Engineer: The target is the transcription antitermination protein NusB from Gammaproteobacteria: MAGPGHNLLAARRRRARHYAMQALYQWYMAGAQLNVIEAEFRSDYDFDKVDGEYFSAVLHGVAADADGLDEAFTPLLDRALHDLDPIEHTLLRMGTWELRERIDVPYKVVINEAVALAKKFGATDGHKYINGVLDKLARELRKVEVGAGAPAGRS

The starting design is a 66-residue minibinder: KEELRRRIEELKRKAEARPGVPRLRQVAEDLQELLEELDKADDPEALDDIRVDLNFAQAVYDNNAR

Here is the predicted structure of the unmutated complex.
Amino acid sequence: MAGPGHNLLAARRRRARHYAMQALYQWYMAGAQLNVIEAEFRSDYDFDKVDGEYFSAVLHGVAADADGLDEAFTPLLDRALHDLDPIEHTLLRMGTWELRERIDVPYKVVINEAVALAKKFGATDGHKYINGVLDKLARELRKVEVGAGAPAGRS
Amino acid sequence: KEELRRRIEELKRKAEARPGVPRLRQVAEDLQELLEELDKADDPEALDDIRVDLNFAQAVYDNNAR
């Protein structure tokens, strides 16, 4: 049931994704321990305005299975995995994790939020690439949800 | 707020000093947008969001300025 605070919950989760992307980028580039990075974020920023549980879930879920997440989306890439921009690589990992692990989040929301971050922080036109890869992946990982929105019959 | 502005402007100048690195050109553009957000910021939440993104831009700069 949607309540008066539902927009606040969405905003807190959006901020959680925003911070998680930044934390995972630091993990990706520096190799620092994830727990140290998480503690620094929680210490440096006001987490009352962040969905901290979602932040931690994304952070640790992606890091624990980064190779498995890469395996899921790599067949859909038009380039080698190592040629991905680090921010875009991170966003693909996050999007894949959410599509696979957070069935409670509509797949269109997962994609739209990843695209928004790619527009803000990614390379020029990277958001189009992110959109294309995650859309294809959703057709595999969210078949029931995607099928519910498809045209009736044999399109 | 004045401290955030100084930090943003200094990092932007450093990124612009490296014109041969495409990622740093983008960092400079992101920081210009962040300055525009700072001009509109009138509460602690907005300033905190700006500080978060500034710290991220610093990290991207550090990883690309080697």

Where does it sit?

Analyst: Every structure and outcome here is a computed prediction, not an assay result. The binder's third helix lies against NusB's Tyr19, Met21, Tyr25, Tyr45, Ile87 and Phe121. Among and around these are the polar His18 and Gln22 and the charged Arg15, Lys49, Asp85 and Lys120. The binder's second helix reaches the target's Asp85, Lys120 and Gly122. Each trial is compared with the parent, the best design so far.

Engineer: Assume Glu45Arg/Phe56Ala/Val60Ile is introduced into the binder. Is binding predicted to drop?

Analyst: Yes, steeply, and no reliable pose emerges. In the parent, Phe56 rests against the target's Met21, Gln22, Tyr25, Ile87 and Phe121, Val60 against its Tyr25, and Glu45 against its Lys49. Losing the ring or placing arginine near lysine could each hurt.

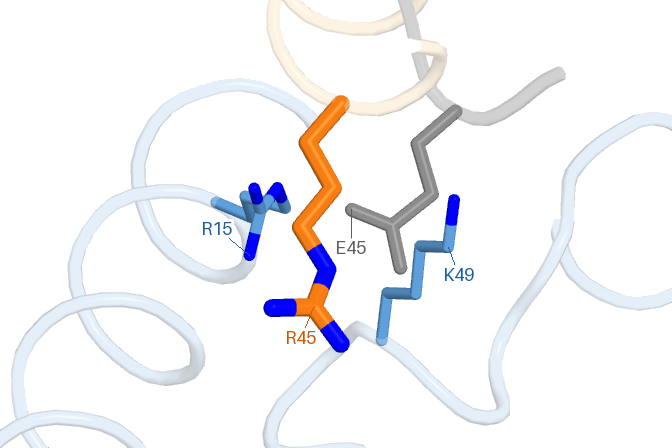
Glu45Arg is shown near target Arg15 and Lys49, with the old side chain gray, the new one orange and target residues blue. Throughout, dashed lines are the polar contacts of just the one model drawn; the description keeps to bonds found in a majority of the models.

Engineer: Which direction does affinity move with Glu37Asp/Asn55Val/Phe56Trp?

Analyst: Far downward in the prediction, with no trustworthy placement. Valine cannot keep Asn55's hydrogen bond to target Tyr45, aspartate shortens the reach toward target Lys120, and tryptophan may crowd the space Phe56 fills.

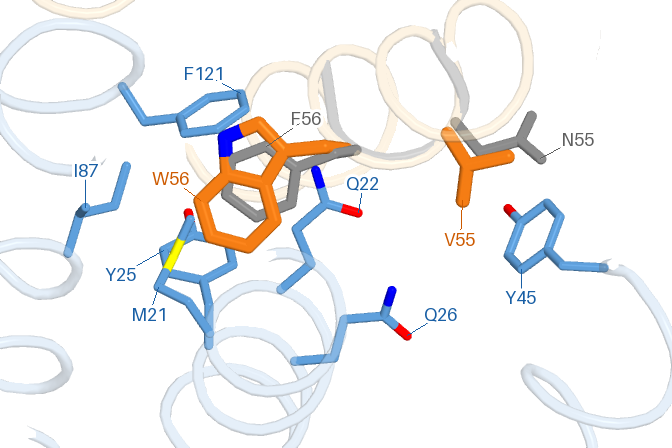
Phe56Trp and Asn55Val are laid onto the parent's pose near target Tyr25, Tyr45 and Phe121.

Engineer: Does the Asp48Gln/Ala57Tyr variant enhance binding?

Analyst: Yes, it enhances predicted binding and becomes the parent. Gln48 keeps the hydrogen bond to the backbone of target Asp46, adds one to target Tyr19, and lies against the target's Tyr45 and Asp46. Tyr57 reaches target Phe121, where alanine has no lasting contact. Either longer side chain on helix 3 may contribute.

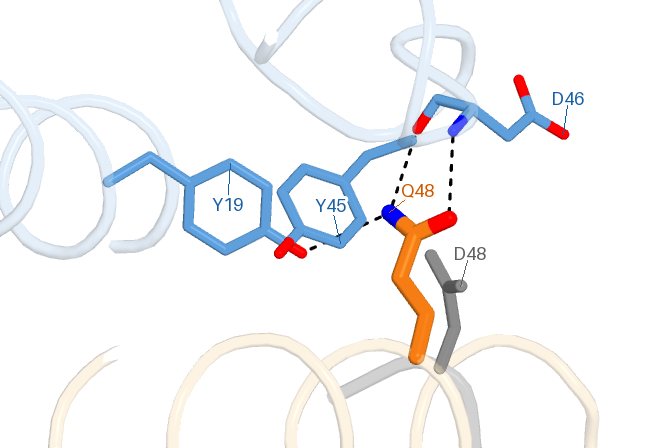
Asp48Gln is shown with target Tyr19, Tyr45 and Asp46.

Engineer: Suppose Gln48Val/Asp53Leu/Tyr57Phe goes in. Is binding expected to fall?

Analyst: Yes, a large fall is expected, and the pose is uncertain. The parent's Asp53 hydrogen-bonds to target His18 and Gln22 and forms a salt bridge with target Lys120. Leucine can do none of this, nor can valine replace Gln48's side-chain hydrogen bonds. Phe57 retains a ring, but its effect is not separable.

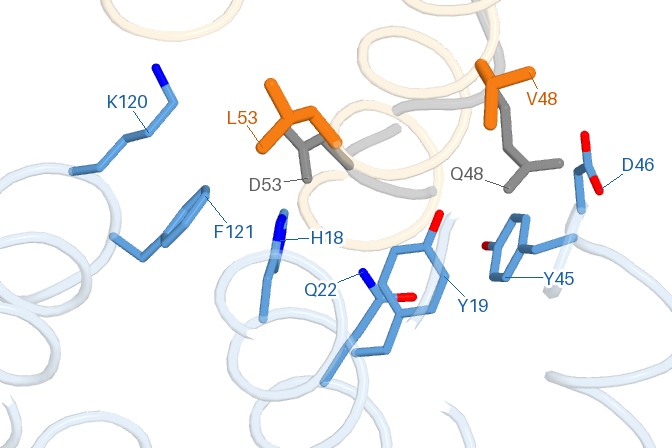
Asp53Leu and Gln48Val are shown with target His18, Tyr19, Gln22, Asp46 and Lys120.

Engineer: Which way does affinity go with Asp53Leu/Phe56Tyr?

Analyst: Predicted affinity goes sharply downward, again without a dependable pose. Besides removing Asp53's carboxylate, this adds a hydroxyl to the ring at 56, which may be unwelcome near the target's nonpolar Met21 and Ile87.

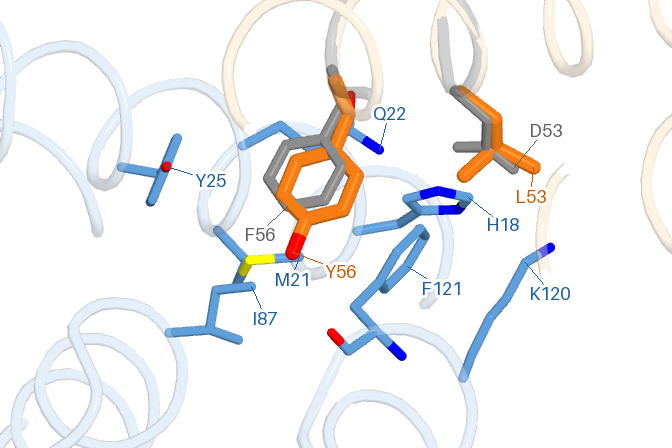
Phe56Tyr and Asp53Leu are overlaid on the parent's pose near target His18, Met21, Ile87 and Lys120.

Engineer: Does Ala17Glu/Arg23Lys/Glu45Met strengthen binding?

Analyst: Yes, computed binding improves, and all three changes carry forward. Met45 keeps the contact with target Lys49 and adds target Arg15, plausibly by lying along their hydrocarbon stems. Lys23 preserves the salt bridge to target Asp85, while Glu17, on helix 1, has no persistent target contact. The new packing is a possible cause, but it is not isolated.

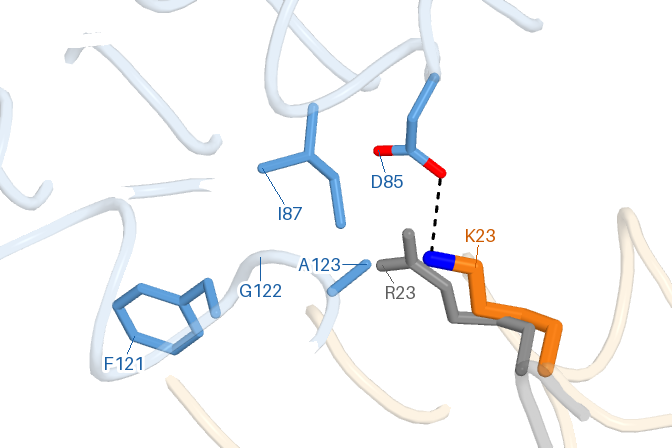
Arg23Lys is shown with target Asp85, Phe121 and Gly122.

Engineer: Assume Phe56Met/Ala59Val/Asn63Gln is introduced. Is binding predicted to weaken?

Analyst: Yes, it is predicted to weaken. Met56 loses the ring's contact with target Tyr25. Val59 and Gln63 now lean on that tyrosine, but Gln63 leaves target Met29. On helix 2, Lys23 trades its salt bridge for hydrogen bonds to the target backbone, and Gln26 and Glu37 lose their links to target Gly122 and Lys120. The added packing apparently does not compensate.

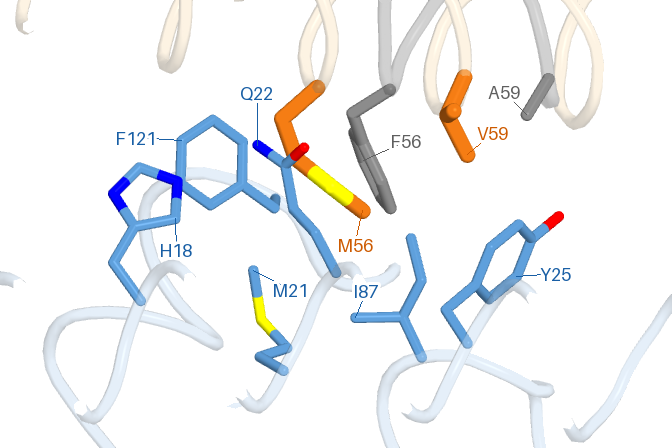
Phe56Met and Ala59Val are shown with target Met21, Tyr25 and Phe121.

Engineer: Where does affinity move with Asp30Tyr/Val60Met/Asn63Trp?

Analyst: Downward, as modelled. Asp30 only grazes target Lys120, whereas Tyr30 lies against it and hydrogen-bonds to the backbone of target Gly122. Met60 still meets target Tyr25. Trp63 stays on target Met29 but lacks Asn63's hydrogen bond to that tyrosine, a loss that may outweigh the gains.

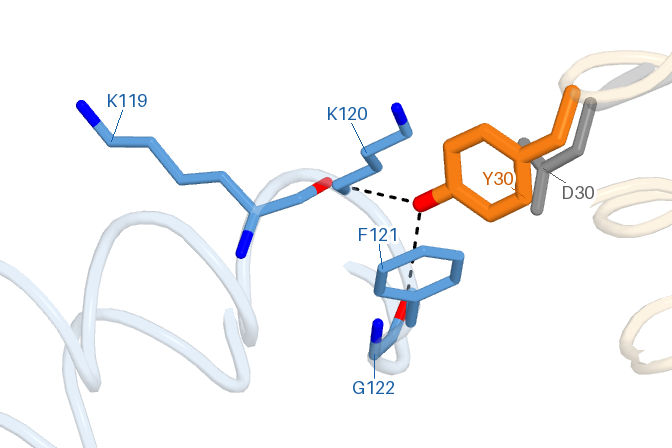
Asp30Tyr is shown with target Lys120 and Gly122.

Engineer: Does the Gln26Asn/Gln48Trp variant improve binding?

Analyst: No, it greatly reduces predicted binding. The shorter Asn26 loses the hydrogen bond to target Gly122. Trp48 still touches the target's Tyr45 and Asp46 but forfeits both of glutamine's hydrogen bonds. Binder Asp49 also loses its bond to target Tyr19, and binder Arg51 its packing against target Tyr45, suggesting that the bulky ring disturbs its neighbors.

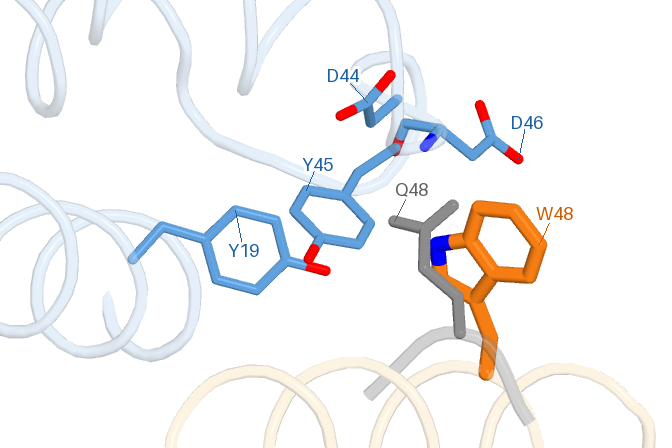
Gln48Trp is shown with target Tyr19, Tyr45 and Asp46.

Engineer: With Asp49Leu/Phe56Val, is binding expected to drop?

Analyst: Yes, it is expected to drop a long way. Leu49 merely rests against target Arg15 and Tyr19, where aspartate makes a salt bridge and a hydrogen bond. Val56 falls short of target Tyr25 and Ile87, and binder Asp53 loses its bond to target Gln22. New contacts, including one from Val56's backbone to that glutamine, seem inadequate replacements.

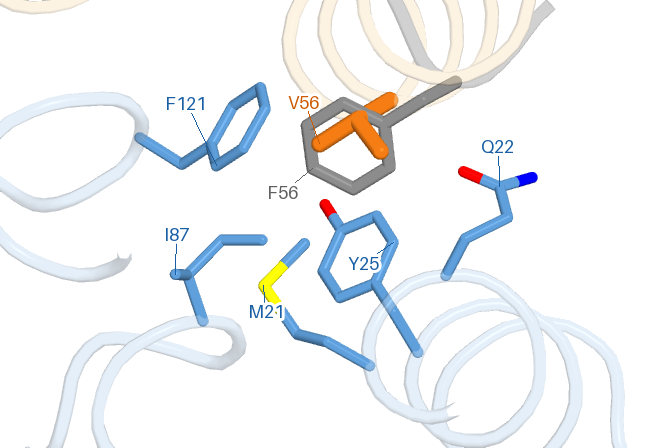
Phe56Val is shown with target Gln22, Tyr25, Ile87 and Phe121.

Engineer: Which direction does affinity take with Glu9Arg/Gly20Asp/Ile50Val?

Analyst: Upward in the prediction, and this becomes the parent. The changes lie in helix 1, a loop and helix 3, respectively. None of these positions holds a steady target contact before or after, so the contacts do not explain the gain.

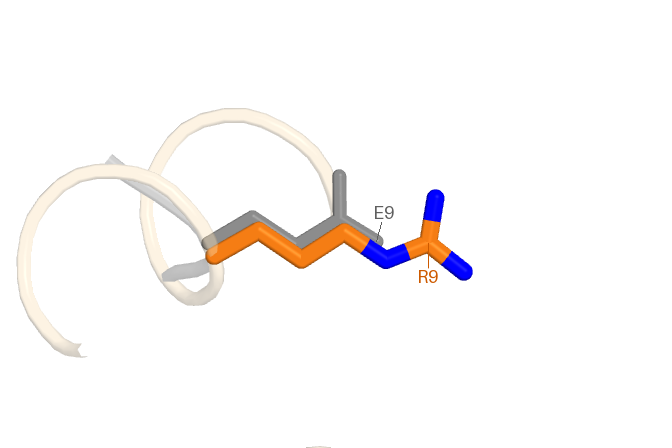
Glu9Arg is shown with no target residue near enough to draw.

Engineer: Does Asp30Asn/Asp53Leu/Ala59Pro enhance binding?

Analyst: No, computed binding is much weaker. Leu53 fits against target His18, Lys120 and Phe121 but supplies none of aspartate's polar bonds. Binder Asn30 and Tyr57 gain hydrogen bonds to that lysine's backbone, while Glu37 loses its salt bridge and Asp49 its bond to target Tyr19. Pro59, like alanine, only brushes target Tyr25, and it may strain helix 3.

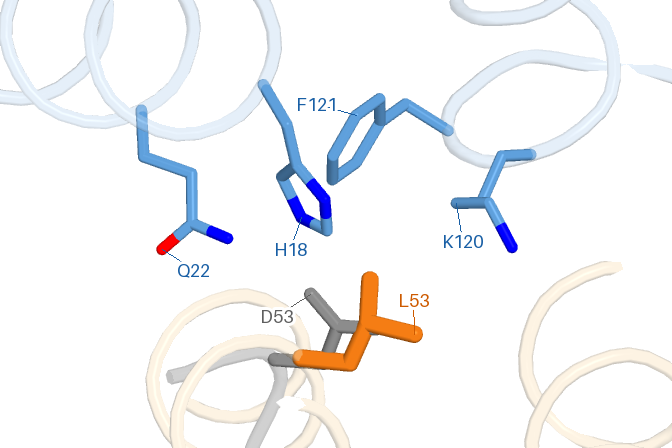
Asp53Leu is shown with target His18, Gln22, Lys120 and Phe121.

Engineer: Assume Asp30Glu/Met45Glu/Gln48Asn is introduced. Is binding predicted to decline?

Analyst: Yes, a steep decline is predicted. Glu45 gives up methionine's contact with target Arg15. Asn48 keeps both hydrogen bonds but no longer lies against target Tyr45, and position 30 remains marginal. This suggests that packing at 45 and 48 matters, although the contact losses look modest for so large a drop.

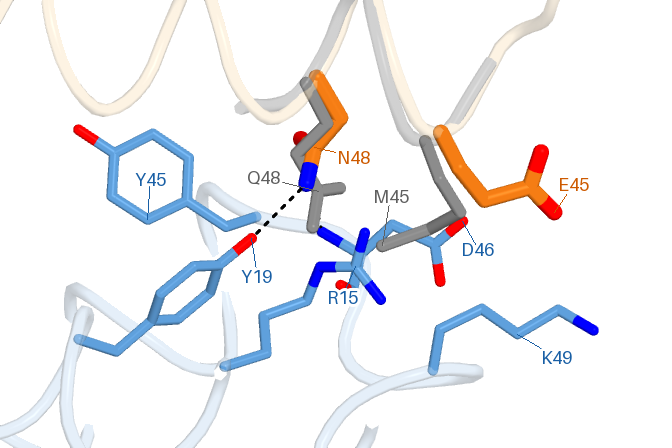
Gln48Asn and Met45Glu are shown with target Arg15, Tyr19, Tyr45 and Lys49.

Engineer: Which way does affinity shift with Asp49Phe/Arg51Met?

Analyst: Modelled affinity shifts downward. Phe49 meets target Arg15, His18 and Tyr19 without aspartate's salt bridge or hydrogen bond. Met51 stays against target Tyr45 but loses arginine's bond to the backbone of target Asp44. Packing alone appears insufficient here.

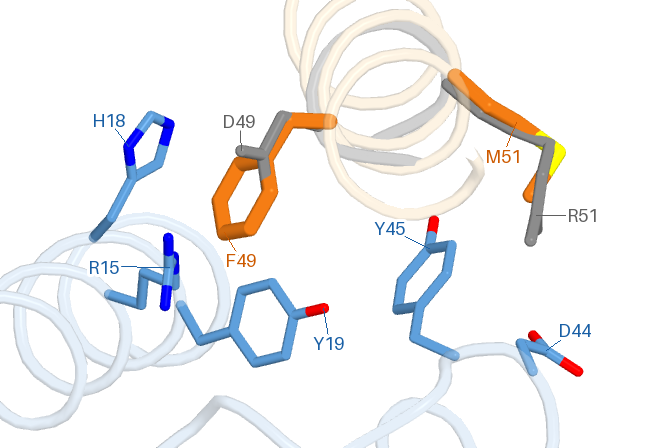
Asp49Phe and Arg51Met are shown with target Arg15, Tyr19, Asp44 and Tyr45.

Engineer: Does the Met45Asn/Asp49Pro/Phe56Tyr variant bind more tightly?

Analyst: No, predicted binding is far weaker, with no convincing pose. Proline removes the charge paired with target Arg15 and may distort helix 3. Asn45 offers less nonpolar surface than methionine, and Tyr56 again brings a hydroxyl to a largely hydrophobic patch. Any of these could contribute.

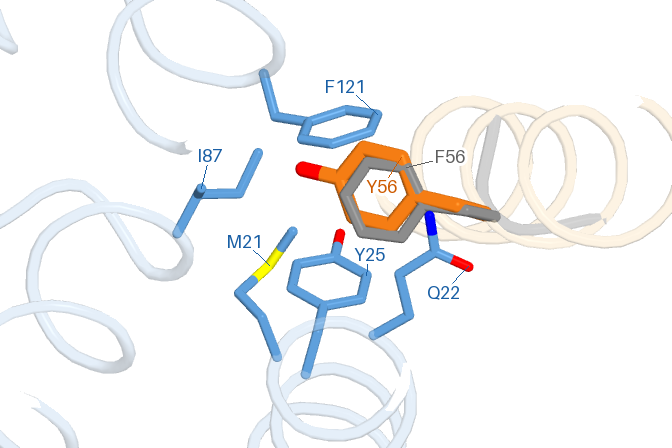
Phe56Tyr is laid onto the parent's pose among target Met21, Tyr25, Ile87 and Phe121.

Engineer: Suppose the next trial is Glu37Asp/Val52Tyr. Is binding expected to drop?

Analyst: Yes, a large drop is expected. Yet Asp37 retains the salt bridge to target Lys120, and Tyr52 meets target Tyr19 and Tyr45 as valine does. The contacts leave this unexplained, though a ring may be too bulky beside those tyrosines.

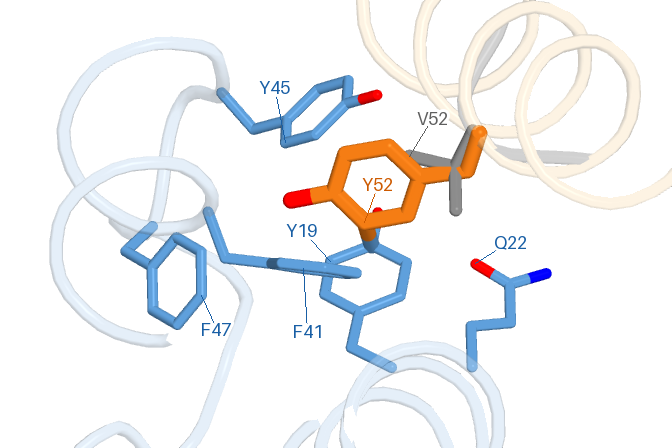
Val52Tyr is shown with target Tyr19, Phe41, Tyr45 and Phe47.

Engineer: Which direction does affinity move with Glu37Asp/Phe56Leu?

Analyst: Downward, as computed. This time Asp37 scarcely reaches target Lys120. Leu56 keeps the target's Gln22, Tyr25 and Phe121 but misses its Met21 and Ile87, so it probably underfills the site. Binder Ala59 gains contact with target Tyr25, and binder Gln26 bonds to the backbone of target Thr124, apparently without making up the difference.

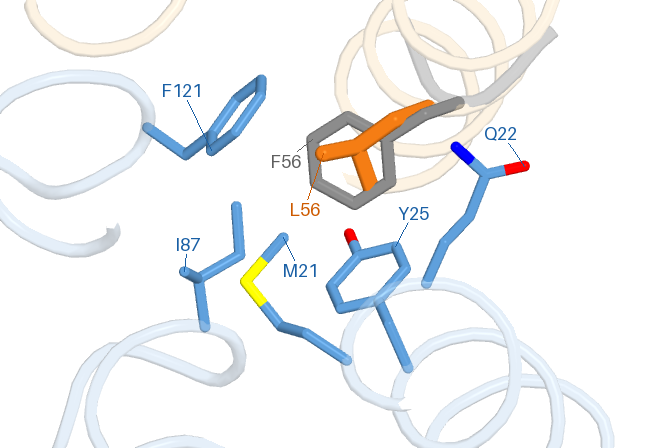
Phe56Leu is shown with target Met21, Tyr25, Ile87 and Phe121.

Engineer: Does Gln26Glu/Arg51Lys/Phe56Asp enhance binding?

Analyst: No, it sharply reduces predicted binding. Asp56 hydrogen-bonds to target His18 and Gln22 but abandons most of the ring's packing, and a charge there is probably costly. Lys51 loses the bond to target Asp44, while Glu26 switches from target Gly122 to Thr124. Both salt bridges from helix 2 disappear, as does Asp49's bond to target Tyr19.

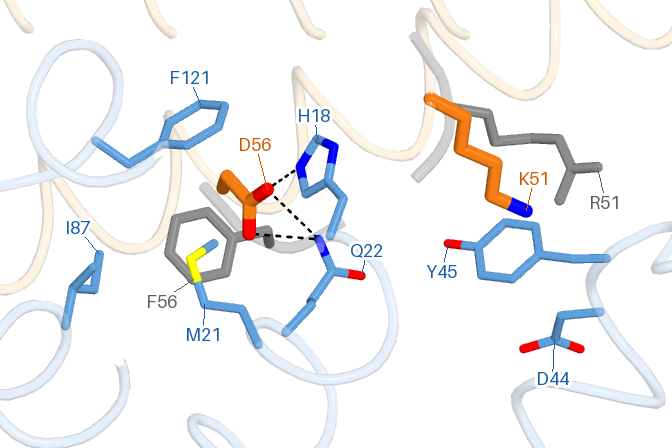
Phe56Asp and Arg51Lys are shown with target His18, Gln22, Asp44, Tyr45 and Phe121.

Engineer: Which design is best overall?

Analyst: The one combining Asp48Gln/Ala57Tyr, Ala17Glu/Arg23Lys/Glu45Met and Glu9Arg/Gly20Asp/Ile50Val. Its predicted binding is far better than the starting design's, and its interface is modelled with confidence. Its sequence is: KEELRRRIRELKRKAEERPDVPKLRQVAEDLQELLEELDKADDPMALQDVRVDLNFYQAVYDNNAR

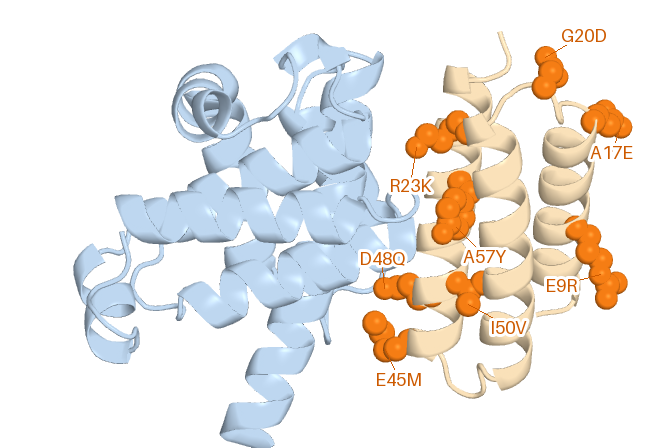
The final complex is shown with the target pale blue, the binder pale orange and side chains that differ from the start as orange spheres.

Engineer: What does this target want from a binder?

Analyst: Since the changes come in groups, each preference is an inference. The predictions favor a helix centered on phenylalanine at 56, spanning the target's Met21, Tyr25, Ile87 and Phe121. Nearby they favor aspartate at 53 for target His18, Gln22 and Lys120, and at 49 for target Arg15 and Tyr19.

Around target Tyr45, they favor a compact Val52 and side chains that both pack and hydrogen-bond, Gln48 and Arg51, with Asn55 adding another bond. The binder's Met45, Tyr57 and Val60 extend the packing, and Asn63 bonds to target Tyr25. On helix 2, a positive residue at 23, glutamine at 26 and glutamate at 37 match target Asp85, Gly122 and Lys120.

The predictions disfavor variants that shrink, enlarge or add polarity to Phe56, make 48, 49 or 53 hydrophobic, put a ring at 52, shorten 26, 37 or 48, or place proline in helix 3.